The target was a Roadblock/LAMTOR2 domain-containing protein from Saccharomycetaceae.

Target sequence: MTMLHSTNIKQLLQRTLEPTHTPVSTYQIQSAVLVSRKSGSIVSFVTNSVSKVPSNDSINNLKMMALLTKEKWSEDEQDPKAQATKSCYHVTINTPDSGSAASSSQTTSRIYTFELEDLHTCVAQIPGSDLLLLLIGDSSYPHGLLVMRLKSALGAFQDVYGYKLD

Starting minibinder sequence: GARREAARLAREILSRIPSPQLRENARGFFAEVLRRYGVRRLVEYQRALLRAYREYGDALEKWFAPV

Modelled complex:
């Protein structure tokens, strides 16, 4: 049984929080959260550097967001109509091959966007795994940019693909 | 109505949490959700918690434990 390496996971999550600079504005992801797709419990998280230690109120909000996002994700994964809406982005993630010219390593994922309690969130399953990756931005964070950040993060989490929780 | 359903769901959830400290954390959580977001949101969270418990057994205690 393989355990997640918590320090490495935290580092990957922290890199996902790096600001996004555009010609118009700089956007900051508030939190990056790794969630059990089965129970909705938080496996690991990081929040922006404004708070060095999350308050109890802050972590309770993350727990609510994680559970509700997992529930919505579960519903939409079973609903082709939801998957056809503008709230569901179908993305292709290119993964490094072992160097074979005859093979192409592409993973197709669904990234969902939700608005919950005046926050913009997006969520996707880490491919093949029992884990969801959730990003939370404030209402000013454009959904498309948040989705692009999640797509990039999914690529960075390739070593976690197929990970199963007990 | 919704307030009666929230009370029923709270009793059901709390009965499944053996730790007195974790039960108090859950009461605080429910009170905060009710205050901030209203009774419909509270019922939604409570139903999601019970679904997770029924499917995975020990999720309720872990949900209210410190992270």
């Amino acid at each position: 049984m393989t355990m997640l390496h918590s320090t490495n996971i935290k580092q990957l999550l922290q890199r996902t929080l790096e600001p996004t600079h555009t010609p118009v504005s700089t956007y900051q992801i508030q939190s990056a959260v790794l969630v059990s797709r089965k129970s909705g419990s938080i496996v690991s998280f990081v929040t922006n550097s404004v708070s060095k230690v999350p308050s109890n109120d802050s972590i309770n909000n993350l727990k609510m967001m994680a559970l509700l996002t997992k529930e919505k994700w579960s519903e939409d994964e079973q609903d082709p109509k939801a998957q056809a809406t503008k709230s569901c982005y179908h993305v292709t993630i290119n993964t490094p091959d072992s160097g074979s010219a005859a093979s192409s390593s592409q993973t197709t994922s669904r990234i969902y966007t939700f608005e919950l309690e005046d926050l913009h969130t997006c969520v996707a399953q880490i491919p093949g795994s029992d884990l969801l990756l959730l990003l939370i931005g404030d209402s000013s964070y454009p959904h498309g940019l948040l989705v692009m950040r999640l797509k990039s993060a999914l690529g960075a989490f390739q070593d976690v693909y197929g990970y199963k929780l007990d | 109505g919704a307030r009666r359903e929230a009370a029923r769901l709270a009793r059901e959830i709390l009965s499944r949490i053996p730790s007195p400290q974790l039960r108090e954390n859950a009461r605080g959580f429910f009170a905060e959700v009710l205050r901030r977001y209203g009774v419909r949101r509270l019922v939604e969270y409570q139903r999601a918690l019970l679904r997770a418990y029924r499917e995975y057994g020990d999720a309720l205690e872990k949900w209210f434990a410190p992270v």

All structures and binding outcomes described here were predicted by a model, not measured.

## Trial 1: Arg51 and Glu55

With the starting design as the parent, binder Arg51 went to Lys and Glu55 to Asp, both in helix 3. Arg51 had formed a salt bridge with target Glu71, while Glu55 had grazed target Lys38. In simulations, the variant was predicted to bind about as favorably as the parent, which was kept. Lys51 preserved the bridge, suggesting that either positive side chain could serve, and Asp55 made no lasting contact.

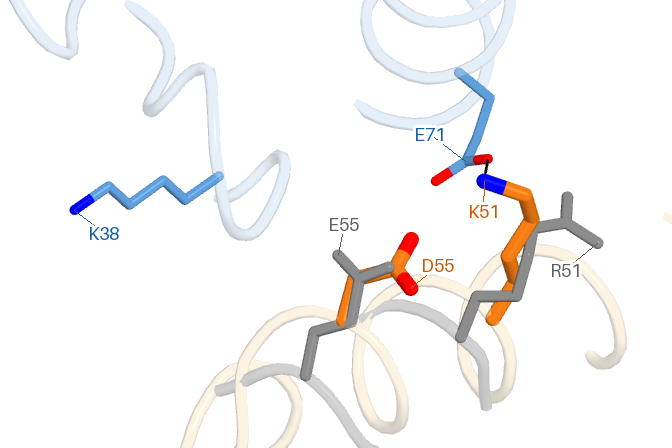
Arg51 to Lys and Glu55 to Asp, with old side chains in gray, new ones in orange, and target Lys38 and Glu71 in blue. Only one of the repeated predictions is pictured each time, with dashes for its possible hydrogen bonds; the description keeps to bonds found in a majority of the models.

## Trial 2: Arg51 and Val67

Binder Arg51 to Asn was paired with Val67 to Gln at the chain's end, where valine had rested against target Phe45 and Ile59. With both in the sequence, predicted affinity was lower. The model gave no reliable pose, but losing the charge opposite target Glu71 and putting an amide on a greasy patch were both plausible costs.

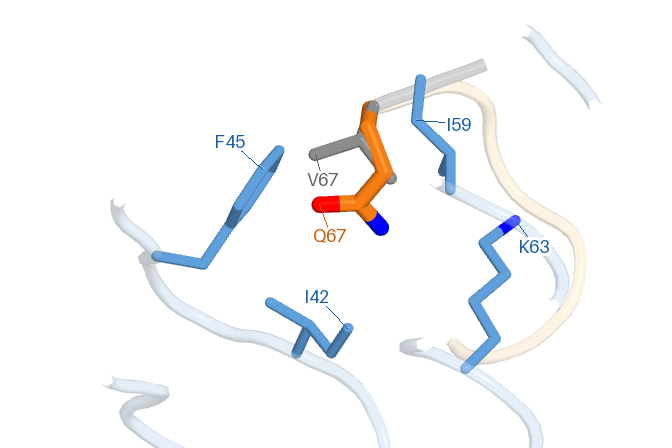
Val67 to Gln, with target Ile42, Phe45 and Ile59.

## Trial 3: Glu44 and Tyr45

In binder helix 3, Glu44 went to Tyr and Tyr45 to His. Both had touched target Leu68, and Tyr45 also met target Met64. The pair decreased the binder's predicted affinity. The new contacts were uncertain, though polar histidine may have suited these hydrophobic neighbors poorly.

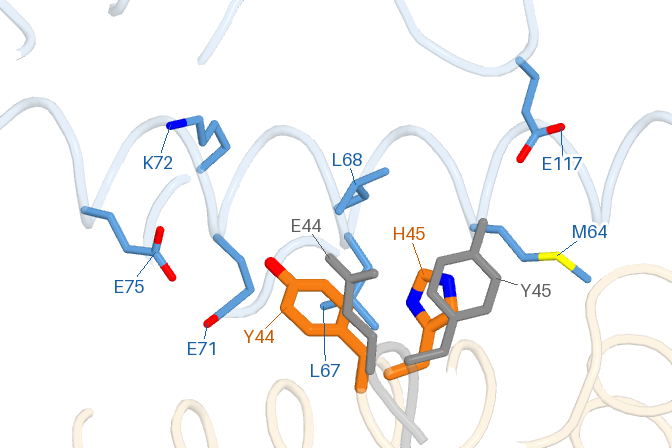
Glu44 to Tyr and Tyr45 to His, with target Met64, Leu67 and Leu68.

## Trial 4: Glu12 and Tyr56

This trial combined binder Glu12 to Arg with Tyr56 to Asp. Glu12, in helix 1, had no stable target contact. Tyr56, in a loop, had leaned on target Lys38 and Ser39 and hydrogen-bonded to the Lys38 backbone. Binding held roughly steady, per the model, and the parent stayed. Asp56 only brushed target Ser39, which binder Ala59 now contacted, and Arg12 made no lasting contact. The tyrosine's interactions therefore looked dispensable.

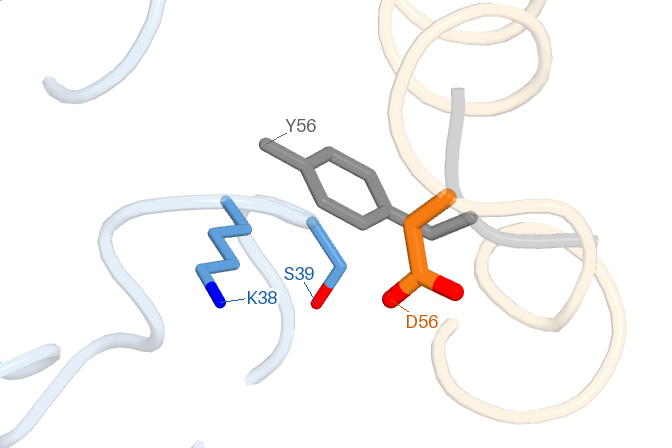
Tyr56 to Asp, with target Lys38 and Ser39.

## Trial 5: Arg51 and Ala65

Binder Arg51, the partner of target Glu71, went to Tyr. So did Ala65, a loop residue whose backbone had hydrogen-bonded to target Lys63. The variant was predicted to bind less favorably than the parent and could not be placed with confidence. A backbone bond needs no particular side chain, so the lost charge was the simpler explanation, although bulk at 65 could also have hurt.

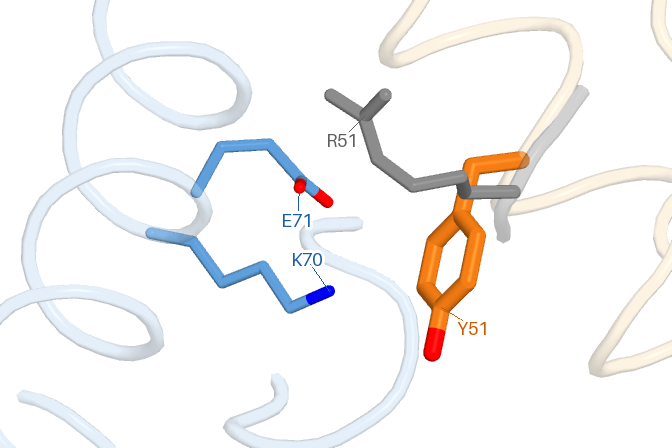
Arg51 to Tyr, with target Lys70 and Glu71.

## Trial 6: Leu49 and Tyr56

Binder Leu49 to Tyr changed a helix 3 contact with target Leu67, and Tyr56 to Trp enlarged the ring beside target Lys38 and Ser39. Once both were in place, computed affinity was lower. No dependable pose emerged, but either larger ring might have crowded its surroundings.

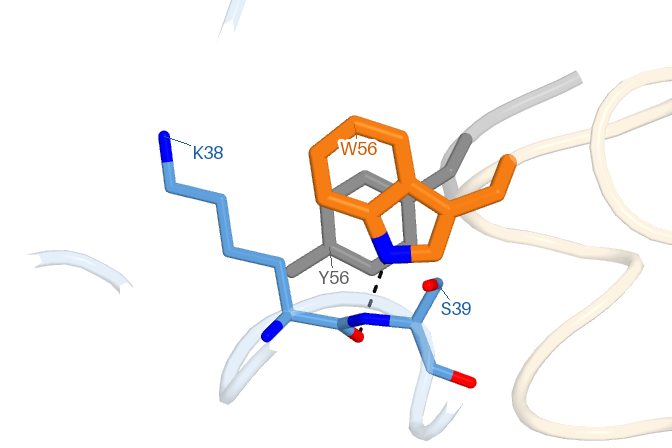
Tyr56 to Trp, with target Lys38 and Ser39.

## Trial 7: Tyr45 and Ala52

Binder Tyr45 to His returned, now with Ala52 to His in the same helix. Tyr45 had covered target Met64 and Leu68, and Ala52 had sat against target Ser39. Together the substitutions sharply decreased predicted affinity, leaving the contacts unresolved. A second loss with His45 hinted that this position preferred a less polar side chain, though His52 may have added strain.

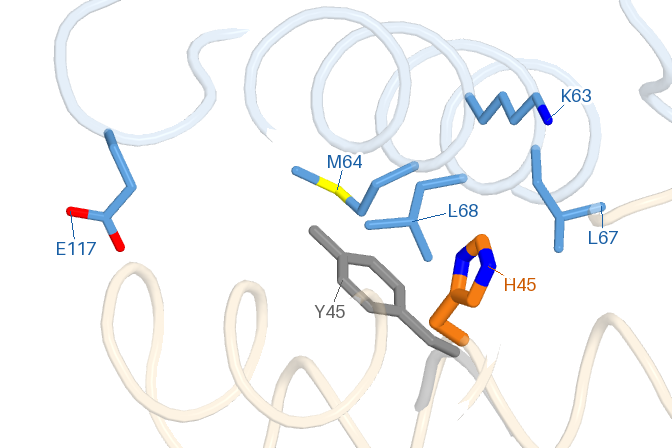
Tyr45 to His, with target Met64, Leu67 and Leu68.

## Trial 8: Arg51 and Phe64

Binder Arg51 to Glu reversed the charge facing target Glu71, while Phe64 to Arg replaced a helix 4 ring that had only skimmed target Lys63. Binding dropped steeply, according to the model, and no pose was trustworthy. Glu51 would be expected to repel the target's glutamate, and the lost ring may have supported the binder's own fold.

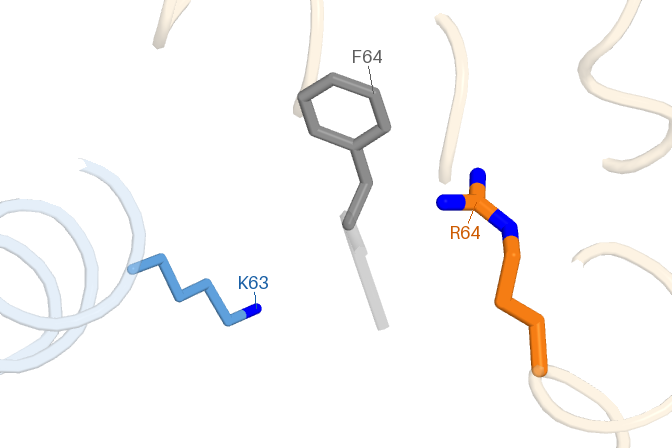
Phe64 to Arg, overlaid on the parent's pose, with target Lys63.

## Trial 9: Tyr45 and Phe64

Binder Tyr45, over target Met64 and Leu68, went to Ile, and Phe64, at the fringe of target Lys63, went to Glu. Simulations predicted that this variant would bind far less favorably than the parent. Its placement was uncertain, and the slight target contact of Phe64 explained little. Still, both charged replacements there had accompanied large losses, consistent with a structural role.

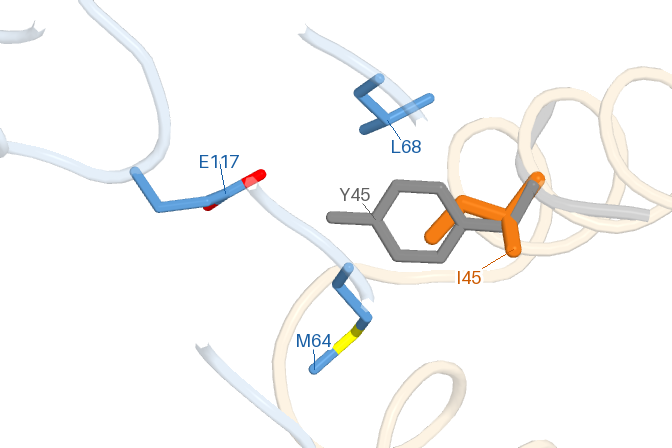
Tyr45 to Ile, overlaid on the parent's pose, with target Met64, Leu68 and Glu117.

## Trial 10: Ala48 and Val67

The binder substitutions were Ala48 to Ile and Val67 to Ala. Ala48, in helix 3, had nestled against target Leu67 and Glu71, and Val67 against target Phe45 and Ile59. With this pair in the sequence, expected affinity was lower. The model settled on no clear pose, but isoleucine may have been too big for one site, or alanine too small for the other.

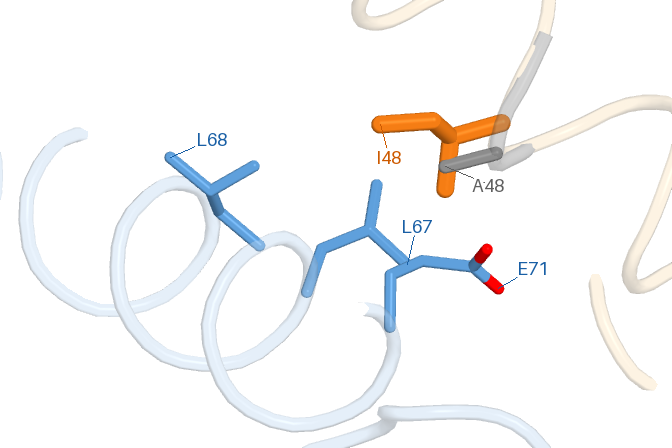
Ala48 to Ile, with target Leu67, Leu68 and Glu71.

## Trial 11: Ala48 and Arg51

Binder Ala48 to Leu and Arg51 to Tyr altered two residues that had met target Glu71, one by packing and one by charge. They greatly decreased modelled affinity. No reliable contacts could be read, but the pair probably crowded a close approach between helices while removing the adjacent salt bridge.

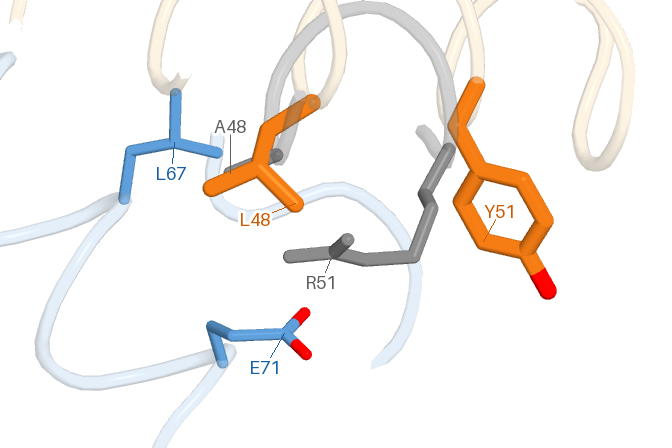
Ala48 to Leu and Arg51 to Tyr, with target Leu67 and Glu71.

## Trial 12: Arg36 and Arg41

Next came binder Arg36 to Leu in helix 2 and Arg41 to Glu in helix 3. Arg36 had made glancing contact with target Asp57, and Arg41 a salt bridge with target Glu117. Binding fell sharply, per the model. The pose was unresolved, but electrostatics offered a likely reason: two positive charges near target acids were gone, and one had turned negative.

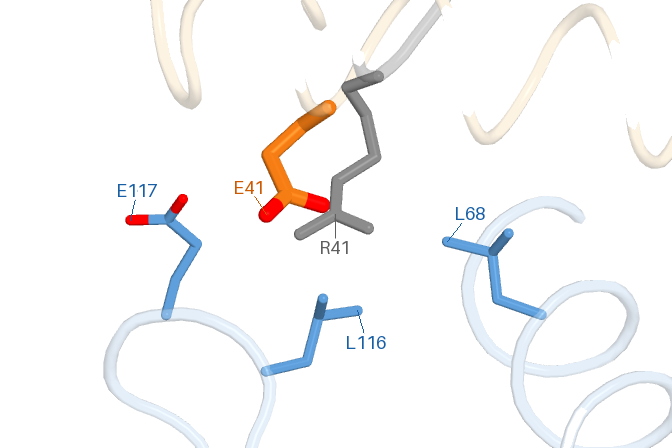
Arg41 to Glu, with target Leu68, Leu116 and Glu117.

## Trial 13: Ala48 and Tyr56

Binder Ala48, against target Leu67 and Glu71, went to Tyr, while Tyr56, beside target Lys38 and Ser39, went to Gln. The variant was computed to bind much less favorably than the parent and lacked a convincing pose. Since position 56 had already tolerated losing its ring, bulk at 48 was the stronger suspect.

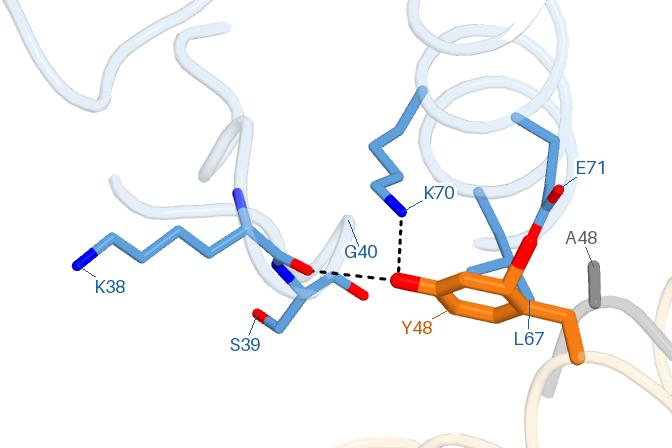
Ala48 to Tyr, with target Leu67, Lys70 and Glu71.

## Trial 14: Ala48 and Tyr56 again

Binder Ala48 to Tyr, facing target Leu67 and Glu71, was now combined with Tyr56 to Lys, next to target Lys38 and Ser39. Once both were present, predicted affinity was far lower. The contacts were again uncertain. Similar results with different partners strengthened the case against Tyr48, although it was never tested alone.

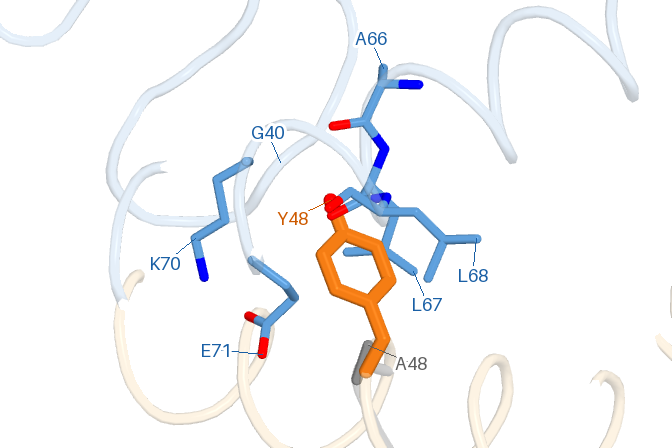
Ala48 to Tyr, overlaid on the parent's pose, with target Leu67, Leu68 and Glu71.

## Trial 15: Tyr37 and Ala48

Binder Tyr37 went to Gln and Ala48 to Glu. From helix 2, Tyr37 had hydrogen-bonded to target Asn61 and lain against target Met64 and Glu117; Ala48 had touched target Leu67 and Glu71. The substitutions strongly decreased computed affinity. With no firm pose, the candidate reasons were lost ring packing and a larger, negative side chain beside target Glu71.

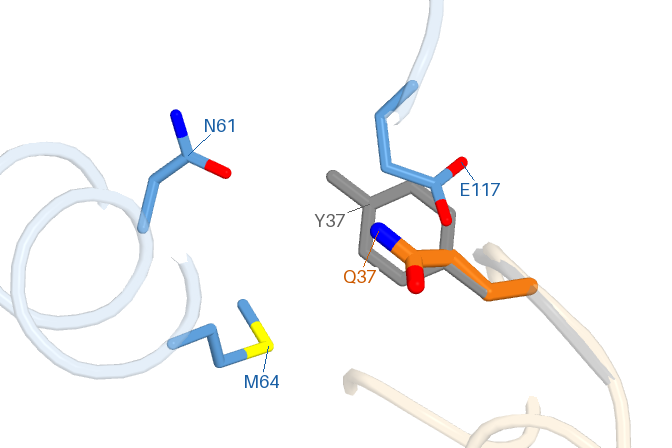
Tyr37 to Gln, overlaid on the parent's pose, with target Asn61, Met64 and Glu117.

## Trial 16: Tyr45 and Val67

Binder Tyr45 to Ile removed a ring from target Met64 and Leu68, while Val67 to Tyr added one where valine had met target Phe45 and Ile59. Binding stayed about level in the model, so the parent was retained. Ile45 contacted target Met64, Leu67 and Leu68, and Tyr67 lay against target Ile42 and Phe45. Both patches apparently accepted other hydrophobic shapes, which also pointed to Glu64 as the binder's likelier problem in trial 9.

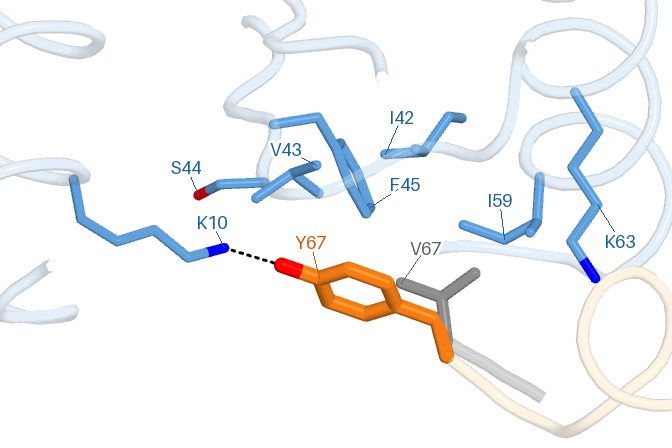
Val67 to Tyr, with target Ile42, Phe45 and Ile59.

## Trial 17: Tyr45 and Tyr56

Binder Tyr45 to Val and Tyr56 to Asp removed two rings, the first from target Met64 and Leu68 and the second from target Lys38 and Ser39. In simulations, the variant was predicted to bind far more favorably than the parent, and it became the new parent.

Val45 kept both hydrophobic contacts, while Asp56 had no stable target partner. Binder Arg41 now also packed against target Met64 and Leu68, and binder Trp63 hydrogen-bonded to the backbone of target Gly40. The compact valine may have let helix 3 seat more snugly. Asp56 had appeared in a neutral variant in trial 4, making Val45 the likelier contributor, though neither was isolated.

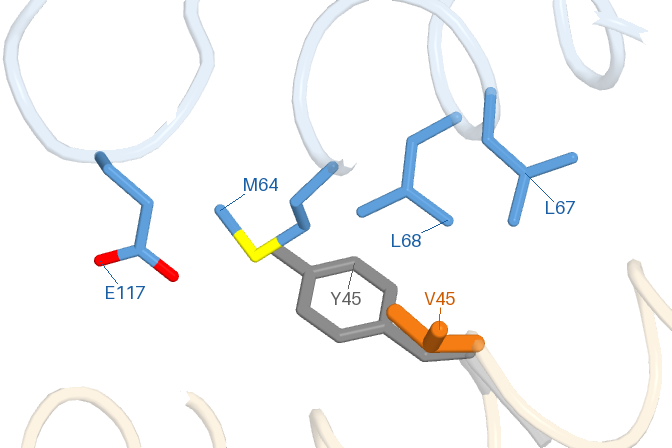
Tyr45 to Val, with target Met64, Leu67, Leu68 and Glu117.

## Trial 18: Asp58 and Trp63

In helix 4 of the new parent, Asp58 went to Arg and Trp63 to Phe. Asp58 had no lasting target contact, whereas Trp63 had touched target Gly40, Ser41, Lys63 and Leu67. With both substitutions, predicted affinity was higher, and they were carried forward.

Phe63 gave up target Gly40, including the hydrogen bond, but kept the other contacts and made a backbone hydrogen bond to target Lys63. Binder Phe29 also reached that lysine. The smaller ring may have fitted better. Arg58 found no steady partner, though a longer-range charge effect remained possible.

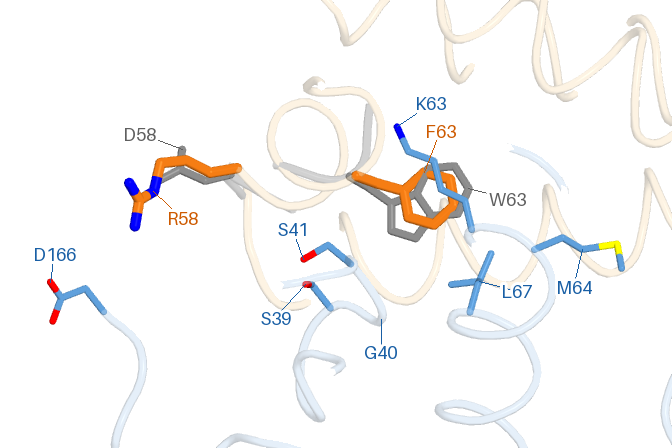
Trp63 to Phe and Asp58 to Arg, with target Gly40, Ser41, Lys63 and Leu67.

## What the predictions favored

The best design came from trial 18. It carried Val45, Asp56, Arg58 and Phe63, and was predicted to bind far better than the start, with a confidently modelled interface.

Final sequence: GARREAARLAREILSRIPSPQLRENARGFFAEVLRRYGVRRLVEVQRALLRAYREDGRALEKFFAPV

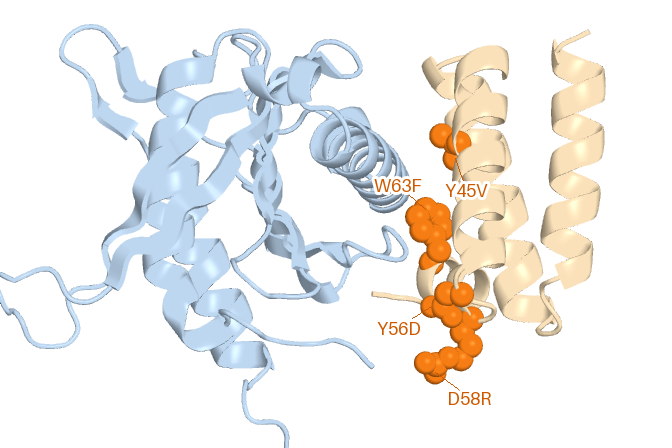
The final complex, with the target in pale blue, the binder in pale orange and side chains that differ from the start as orange spheres.

The predictions favored a close hydrophobic fit around target Met64, Leu67 and Leu68, supplied by binder Phe29, Val33, Tyr37, Val45, Ala48, Leu49 and Phe63. The best combination had a compact nonpolar residue at 45, alanine at 48 and a modest ring at 63. At binder position 67, valine or tyrosine could cover the patch around target Phe45.

Around this core, the favored designs kept positive side chains at binder positions 41 and 51, opposite target Glu117 and Glu71. In the final design, binder Tyr37 hydrogen-bonded to target Asn61, binder Glu32 to target Ser58 and Asn60, and the binder backbone at 63 and 65 to target Lys63. Position 56 needed no ring.

Because substitutions came in pairs, the warnings for individual positions were inferences. The predictions argued against anything larger than alanine at binder position 48, histidine at 45, loss of the positive charge at 41 or 51, and a charged residue in place of Phe64.